The target is the UDP-N-acetylglucosamine transferase subunit ALG13 from an unclassified Microbacterium.

Target sequence: MPSVLDEFDAFASEAPEHALRVFVTLGTIRPYRFDALVEGVLSSGVATDSTVWQLGVTSRAGLPGKVFEQMSSAAFDEAVAEADVVVTHAGVGSILALLNAGKFPIVVARRRARGEHVDDHQLQAAALIERTGVGVVAEPHEVTPGLVEHAARMRVLAR

Starting minibinder: MTPEEIIRRARELIEQGDPAGAQDLLLDAMGNGVTLKEFERIMEAIKRLYRENGFAESVDYYF

Predicted complex (target, then binder):
């Protein structure tokens, strides 16, 4: 039987005519911070006053946009719907929610070596994304303007 | 394995104090062996099992 992710198709769409709206979501994992991803997105210059950050226990002063520790389901769905690009940790629930909402996610796995999780289990979900092409897998420093522009032109649809 | 068998084994692992083993079953299923609808059913069942058996934190860890 095929992978769960093989039930989705990725396709190109027209680029947005406005400045790209980015949603960054790290999940709610405690006590593990994901500073590397926040720093990667911030240093790349893609974040703006329209950026939404769902950071769990991760904190950083001076972020543009709106910052949330946690979000209700409704708020999460709204942030996804309004985003042109979603940058996400490689949580299974998060990935499926984004694909079901038609988003082509930029997926960044939390790593044990960076103190971001108890182990490297997120790499399994990231590997499935990479294999099926229904999103892109990146390291924190690879979340560049070019990658964000690419993801903004992509959509996902369930077969 | 069927979705029912996956959930049954996950329940056994969670009840024995092994939420990581239940996550291994879920990730294996994601890669092959079940449809999207079946996977979503398995995922929600495991989340419920975590909450019911004192492993609510595992929902945050794994999902």
């Amino acid at each position: 039987m095929p992978s769960v992710l093989d039930e989705f198709d990725a396709f190109a769409s027209e680029a947005p005519e406005h400045a790209l709206r980015v949603f960054v979501t790290l999940g709610t994992i405690r006590p593990y911070r994901f500073d590397a991803l926040v720093e990667g997105v911030l240093s790349s210059g893609v974040a703006t006053d329209s950026t939404v950050w769902q950071l769990g226990v991760t904190s950083r002063a001076g972020l543009p946009g709106k910052v949330f520790e946690q979000m209700s389901s409704a708020a999460f769905d709204e942030a996804v719907a309004e985003a042109d690009v979603v940058v996400t940790h490689a949580g299974v629930g998060s990935i499926l929610a984004l694909l079901n909402a038609g988003k082509f996610p930029i997926v960044v796995a939390r790593r044990r070596a960076r103190g971001e999780h108890v182990d490297d289990h997120q790499l399994q979900a990231a590997a499935l994304i990479e294999r099926t092409g229904v999103g892109v897998v990146a390291e924190p420093h690879e979340v560049t303007p070019g990658l964000v522009e690419h993801a903004a032109r992509m959509r996902v649809l369930a077969r | 394995m069927t979705p029912e068998e996956i959930i049954r084994r996950a329940r056994e692992l969670i009840e024995q104090g092994d939420p990581a083993g239940a996550q291994d079953l879920l990730l294996d299923a994601m890669g092959n062996g079940v449809t999207l609808k079946e996977f979503e059913r398995i995922m929600e069942a495991i989340k419920r099992l975590y909450r019911e058996n004192g492993f609510a934190e595992s929902v945050d860890y794994y999902f």

All structures and binding outcomes here are computational predictions, and none has been measured.

## Positions 6, 40 and 61

Would changing isoleucine 6 to threonine, glutamate 40 to methionine and tyrosine 61 to arginine make the binder better? Probably not; it looks worse than the parent sequence, meaning the best design so far. In the parent, Glu40 hydrogen-bonds to the target's Asn100, Tyr61 lies against its Ile29, and Ile6 has no lasting contact. The mutant cannot be placed reliably, so contacts cannot tell us which replacement matters.

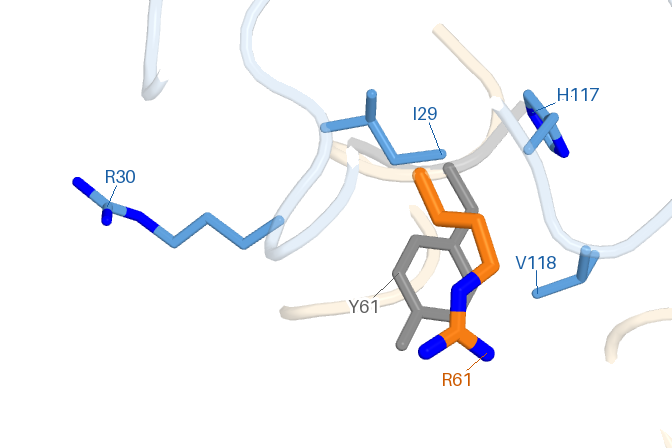
Tyrosine 61 to arginine, with the old side chain gray, the new one orange, and target residues Ile29, Arg30, His117 and Val118 blue. These views use one predicted model apiece and draw its polar contacts as dashes; the text goes by what most predictions agree on, which may be fewer bonds.

## Positions 39, 40 and 43

How is binding affected by phenylalanine 39 to alanine, glutamate 40 to glutamine and methionine 43 to glutamine? Negatively, the prediction says. In the binder's third helix, Phe39 packs against the target's Val4, Val92 and Leu96, and Met43 also covers Leu96. All three new side chains only graze the target, and the hydrogen bond to Asn100 disappears. Alanine and polar glutamines probably leave this greasy patch poorly covered.

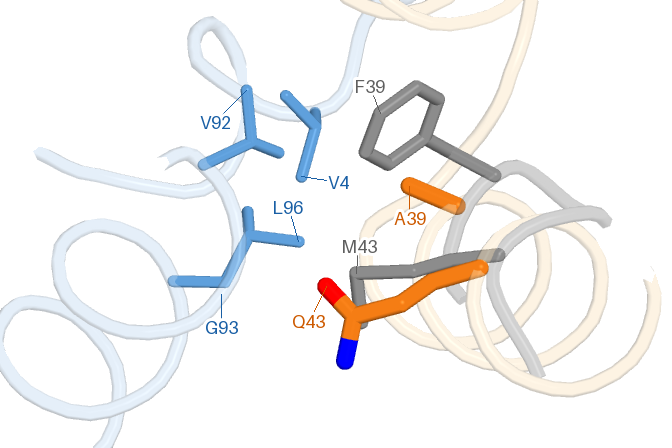
Phenylalanine 39 to alanine and methionine 43 to glutamine, with target Val4, Val92, Gly93 and Leu96.

## Positions 23 and 33

Could you tell me whether glutamine 23 to glutamate, with glycine 33 to asparagine, loses or gains affinity? It is predicted to lose affinity. Glu23 gives up glutamine's faint contact with the target's Val92 and His121, and the binder's Tyr62 stops packing on His121. Loop position 33 just brushes the target's Met1 and Pro2 either way. These modest changes offer no clear explanation.

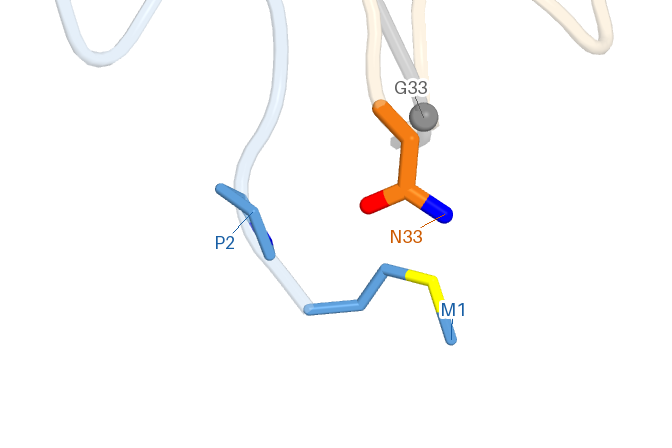
Glycine 33 to asparagine, beside target Met1 and Pro2.

## Positions 39 and 40

Does phenylalanine 39 to alanine, with glutamate 40 to methionine, weaken the interaction? No, the modelled interaction tightens, and this mutant becomes the parent sequence. Ala39 keeps only the target's Leu96, while Met40 trades the hydrogen bond to Asn100 for packing against both Leu96 and Asn100. The binder's Leu27 gains contact with the target's Val92 and Ala125.

The earlier Ala39 mutant had glutamines at 40 and 43, where this one has methionines. That suggests alanine works here when its neighbours supply the hydrophobic cover.

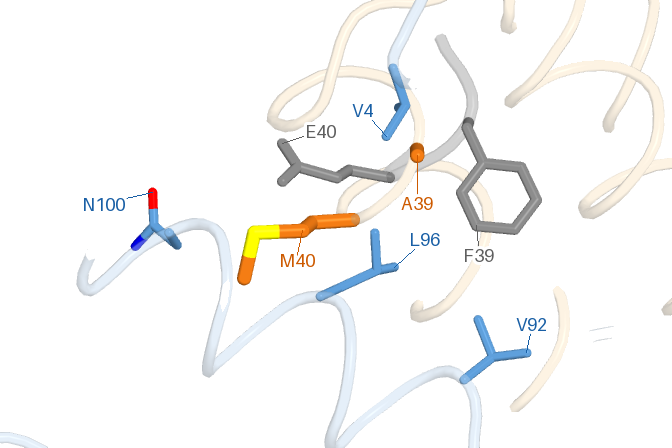
Phenylalanine 39 to alanine and glutamate 40 to methionine, with target Val4, Val92, Leu96 and Asn100.

## Positions 23, 30 and 63

Can you say whether glutamine 23 to phenylalanine, methionine 30 to asparagine and phenylalanine 63 to serine raise binding? They don't; predicted binding falls sharply, and no dependable pose emerges. The parent's Met30, in the second helix, sits among the target's Val4, Val92, Leu96 and Leu128. Phe63 also covers Val92, and Gln23 meets His121. Small polar residues at 30 and 63 probably suit this hydrophobic surface badly, though Phe23 may contribute too.

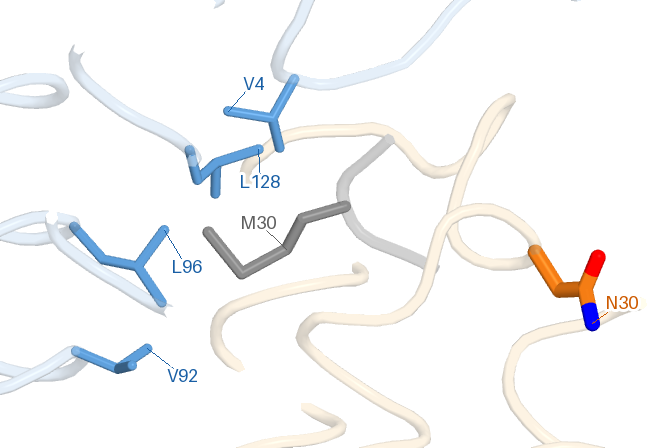
Methionine 30 to asparagine, laid onto the parent's pose, with target Val4, Val92, Leu96 and Leu128.

## Positions 27 and 63

Would leucine 27 to phenylalanine and phenylalanine 63 to glutamine improve the binder? Probably not; it looks far worse. Phe27 meets the same target residues as leucine, Val92, Gln124 and Ala125. Gln63, however, loses the packing on Val92 and the backbone hydrogen bond with Gly93. The binder shifts, and its Leu36 leaves the target's Leu96 and Asn100. Extra bulk at 27 or the lost terminal ring could be responsible.

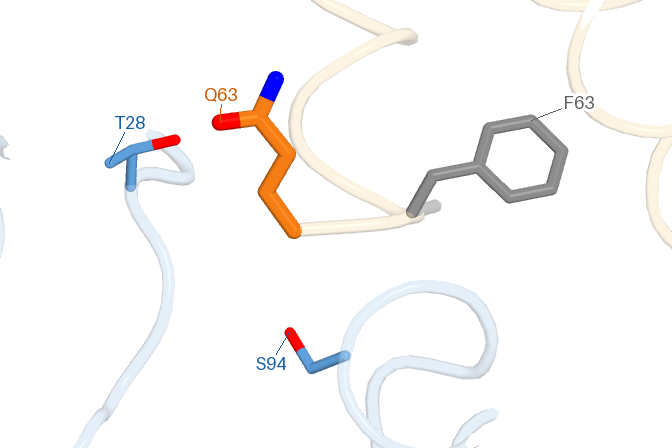
Phenylalanine 63 to glutamine, with the old binder laid onto the new pose, near target Thr28 and Ser94.

## Positions 40 and 60

What happens to binding with methionine 40 to glutamine and aspartate 60 to arginine? It is predicted to suffer badly. Gln40 scarcely reaches the target's Leu96, and the binder's Ala39 and Met43 lose that residue too. In the fourth helix, Arg60 still touches the target's Ile29 but lacks aspartate's hydrogen bond to Thr28. A short carboxylate readily accepts a bond from threonine, which arginine's charged tip cannot do, so both replacements may be costly.

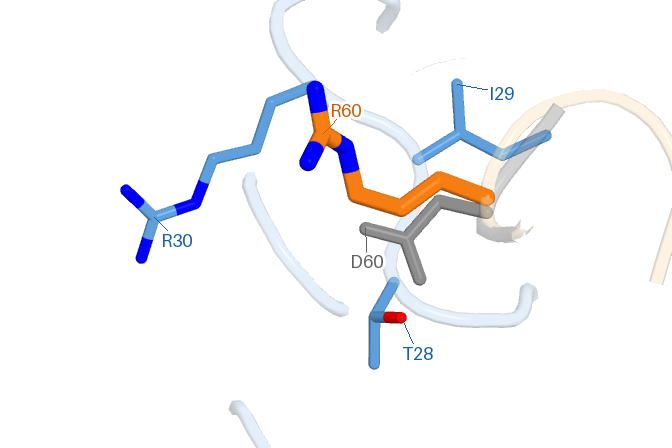
Aspartate 60 to arginine, with target Thr28, Ile29 and Arg30.

## Positions 23 and 61

I'd be grateful to know whether glutamine 23 to isoleucine, with tyrosine 61 to arginine, loses or gains affinity. It gains predicted affinity, and both replacements enter the parent sequence. Arg61 preserves tyrosine's packing on the target's Ile29, His117 and Val118, along with the backbone hydrogen bond to His117. Its long stem apparently stands in for the ring. Ile23 loses glutamine's contact with the target's His121, so the contacts do not explain the gain.

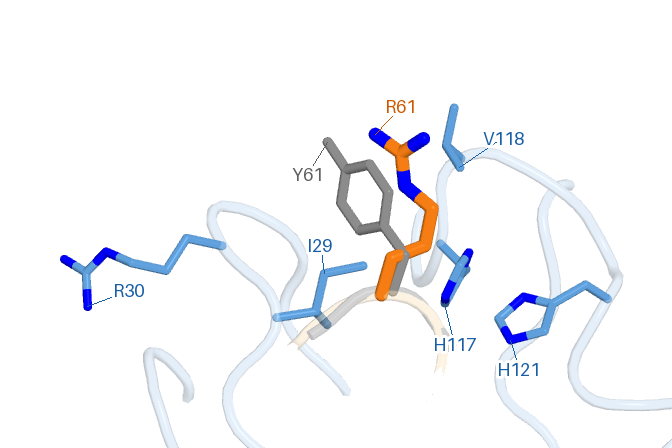
Tyrosine 61 to arginine, with target Ile29, His117, Val118 and His121.

## Positions 31, 40 and 61

Do glycine 31 to alanine, methionine 40 to glutamate and arginine 61 to glutamate weaken the interaction? Yes, the computed interaction is much weaker. Ala31, like glycine, only skims the target. Glu40 restores the hydrogen bond to the target's Asn100 but gives up packing on Leu96. Glu61 keeps its backbone bond to His117 yet no longer packs on Ile29, His117 or Val118. The glutamates probably cover these surfaces less well than the longer side chains they replace.

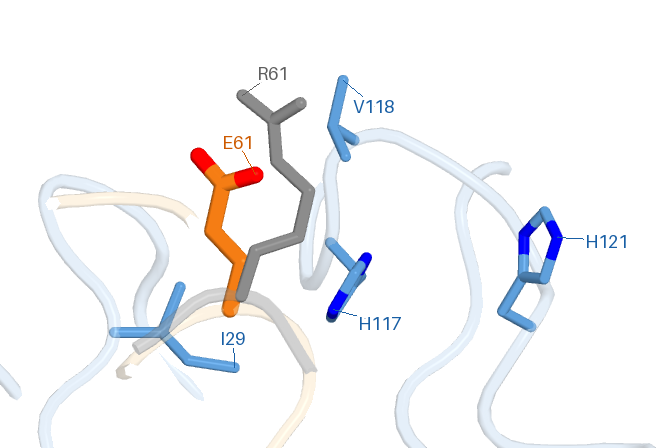
Arginine 61 to glutamate, with target Ile29, His117, Val118 and His121.

## Positions 34, 43 and 63

Tell me, do valine 34 to glycine, methionine 43 to arginine and phenylalanine 63 to methionine raise binding? They don't; they lower it greatly in the prediction, leaving no trustworthy pose. The parent's Val34 pairs backbones with the target's Val4, Met43 rests on Gly93 and Leu96, and Phe63 covers Val92 and Gly93. Glycine may loosen the binder's loop, and arginine brings charge to a nonpolar patch, but the three effects cannot be separated.

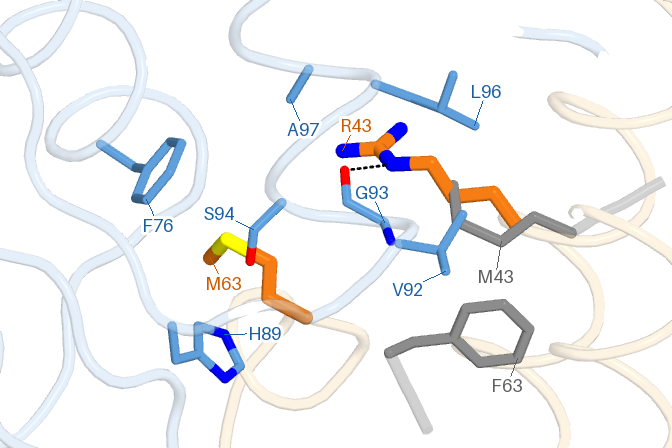
Phenylalanine 63 to methionine and methionine 43 to arginine, with target residues including Val92, Gly93 and Leu96.

## Positions 36 and 40

Would leucine 36 to glutamate and methionine 40 to leucine make a better binder? Probably not; it looks much worse, with no convincing placement on the target. The parent's Leu36 nestles among the target's Phe8, Leu96, Leu99 and Asn100, with Met40 alongside. Burying a carboxylate there is likely expensive. Leucine at 40 is the milder chemical change, but it is not tested alone.

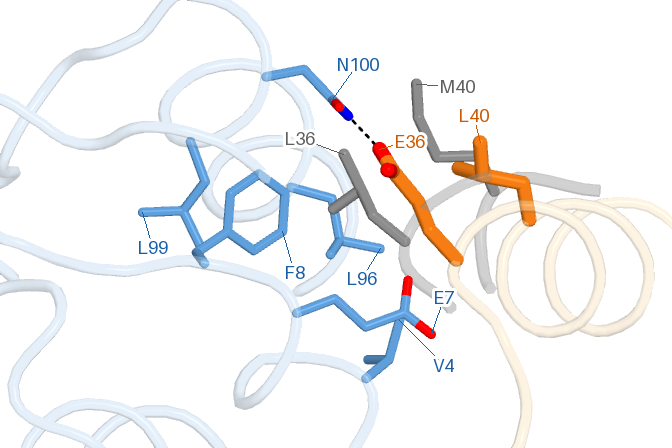
Leucine 36 to glutamate and methionine 40 to leucine, with target Phe8, Leu96, Leu99 and Asn100.

## Positions 43 and 62

How does binding respond to methionine 43 to arginine and tyrosine 62 to phenylalanine? Very negatively, according to the model. Arg43 keeps the target's Gly93 but loses Leu96, again suggesting that charge suits this spot poorly. Phe62 lacks only a hydroxyl, yet its packing on the target's His121 fades and its backbone bond with Val92 goes. The binder's Phe63 also loses its backbone bond with Gly93, so the tail appears less securely seated.

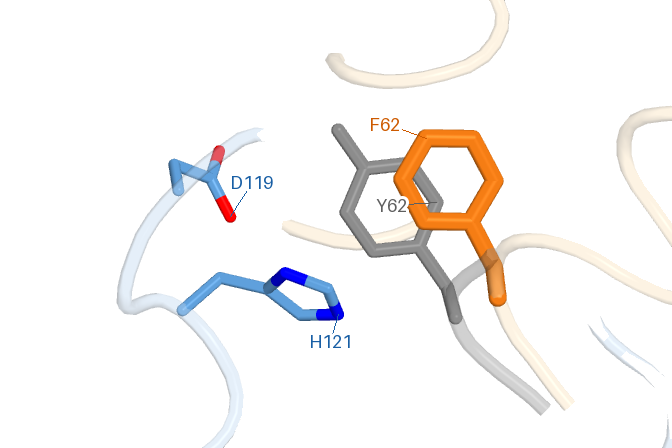
Tyrosine 62 to phenylalanine, near target Asp119 and His121.

## Positions 35 and 61

Could you tell me whether threonine 35 to tyrosine, with arginine 61 to tryptophan, loses or gains affinity? It is expected to lose affinity. Tyr35 packs on the target's Pro2, Ser3 and Glu7, where threonine makes only glancing contact. Trp61 adds a hydrogen bond to the backbone of the target's Arg30 but leaves Ile29. The binder's Met30 also loses its backbone bond with the target's Leu5. The larger rings may win new contacts by disturbing more useful ones.

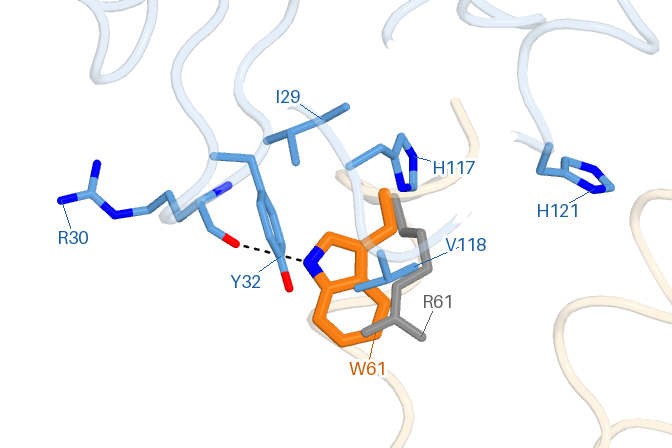
Arginine 61 to tryptophan, with target Ile29, Arg30, His117 and Val118.

## Positions 26 and 27

Does leucine 26 to asparagine, with leucine 27 to glutamine, weaken the interaction? Yes, predicted binding drops steeply, and the binder finds no reliable pose. The parent's Leu27 packs against the target's Val92, Gln124 and Ala125, a surface that an amide probably fits less well. Leu26 hardly reaches the target, so any cost there may come from unsettling the binder's own fold.

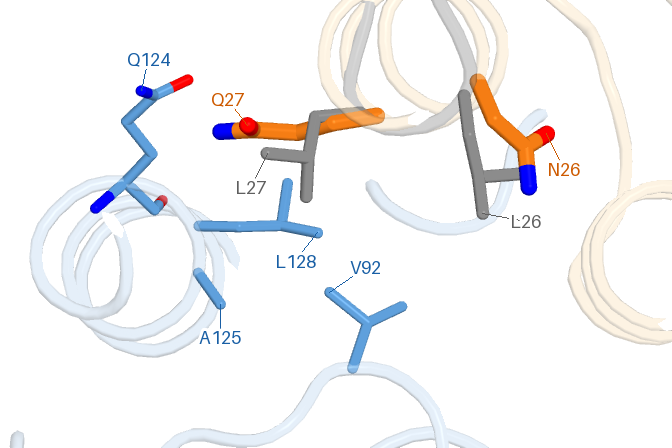
Leucine 27 to glutamine and leucine 26 to asparagine, laid onto the parent's pose, with target Val92, Gln124, Ala125 and Leu128.

## Positions 4, 6 and 31

Can you say whether glutamate 4 to aspartate, isoleucine 6 to valine and glycine 31 to alanine raise binding? They do in the prediction, and all three join the parent sequence. The binder's positions 4 and 6 stay clear of the interface. Ala31 and its neighbour Met30 both gain backbone hydrogen bonds to the target's Ser3, although Phe63 loses its bond with Gly93. Alanine favors helices and may steady this end of the second helix. It also appeared in the much weaker mutant with Glu40 and Glu61, however, and its own effect is never isolated.

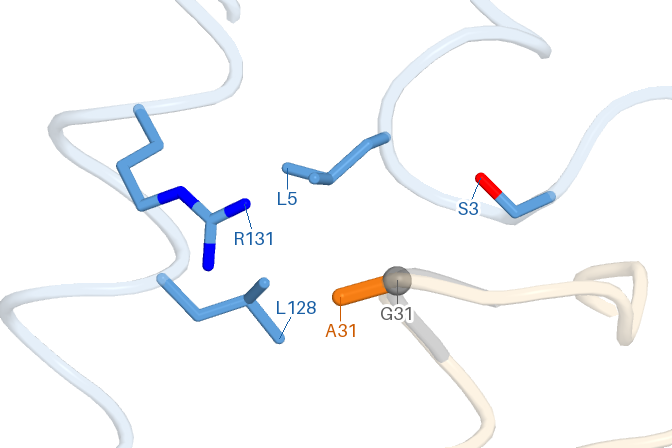
Glycine 31 to alanine, with target Ser3, Leu5, Leu128 and Arg131.

## Positions 27 and 61

Would leucine 27 to serine and arginine 61 to isoleucine make the binder better? Probably not; it looks far worse, and its position on the target is uncertain. Serine is probably too small and polar to replace leucine against the target's Val92, Gln124 and Ala125. Short, branched isoleucine may also fail to span the target's Ile29, His117 and Val118 as arginine does.

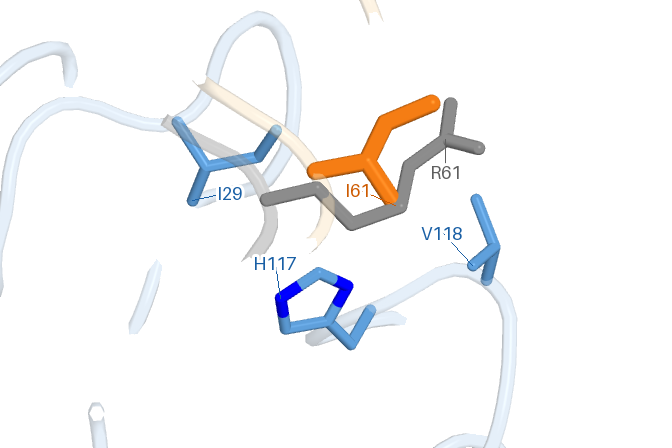
Arginine 61 to isoleucine, with target Ile29, His117 and Val118.

## Positions 27 and 36

How is binding affected by leucine 27 to phenylalanine and leucine 36 to isoleucine? Negatively, and by a wide predicted margin. Phe27 retains leucine's partners, while Ile36 packs on the target's Val4 and Glu7 in place of Leu99 and Asn100. The binder's Asp24 loses its hydrogen bond to the target's His121, and Met30 loses backbone bonds to Ser3 and Leu5. Both Phe27 mutants fare poorly, hinting that shape matters as well as hydrophobicity, though each carries a second replacement.

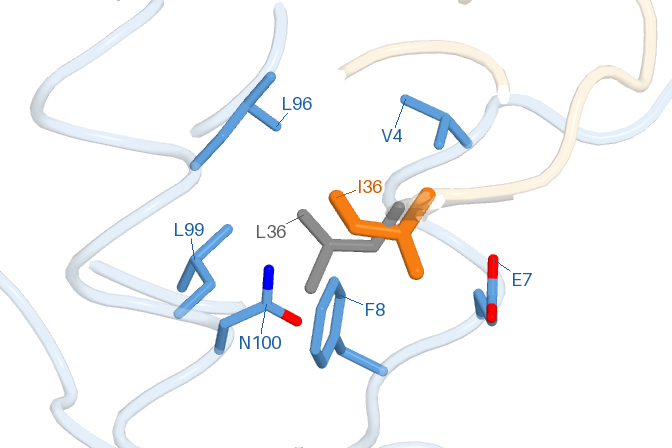
Leucine 36 to isoleucine, with target Val4, Glu7, Phe8, Leu96, Leu99 and Asn100.

## What the target wants

The best design overall carries Asp4, Val6, Ile23, Ala31, Ala39, Met40 and Arg61. It has a confidently modelled interface and is predicted to bind far better than the starting design.

Final sequence: MTPDEVIRRARELIEQGDPAGAIDLLLDAMANGVTLKEAMRIMEAIKRLYRENGFAESVDRYF

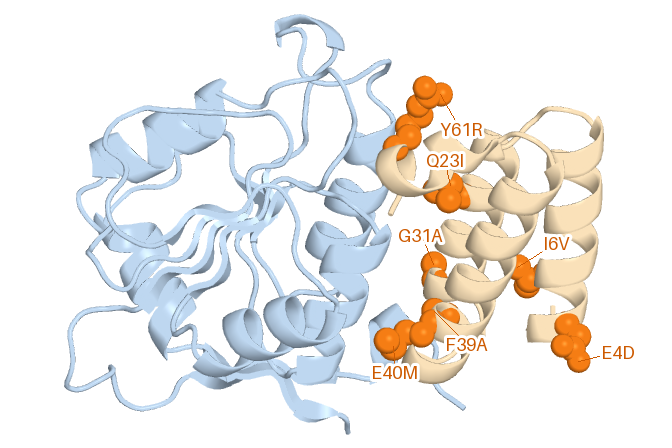
The final complex, with the target pale blue, the binder pale orange and side chains that differ from the start as orange spheres.

The predictions favor a hydrophobic centre built around the target's Val4, Val92 and Leu96. The binder supplies it with leucines at 27 and 36, methionines at 30, 40 and 43, a small alanine at 39 and phenylalanine at 63. Its backbone at 30, 31, 34 and 36 hydrogen-bonds to the stretch from the target's Ser3 to Glu7.

Around that centre, the models favor Asp60 bonding to the target's Thr28, a long Arg61 across Ile29, His117 and Val118, and Asp24 and Tyr62 beside His121. They argue against polar or charged replacements in the centre, glutamate or isoleucine at 61, and extra bulk at 27 or 35. Since every mutant combines replacements, these preferences remain inferences about each position.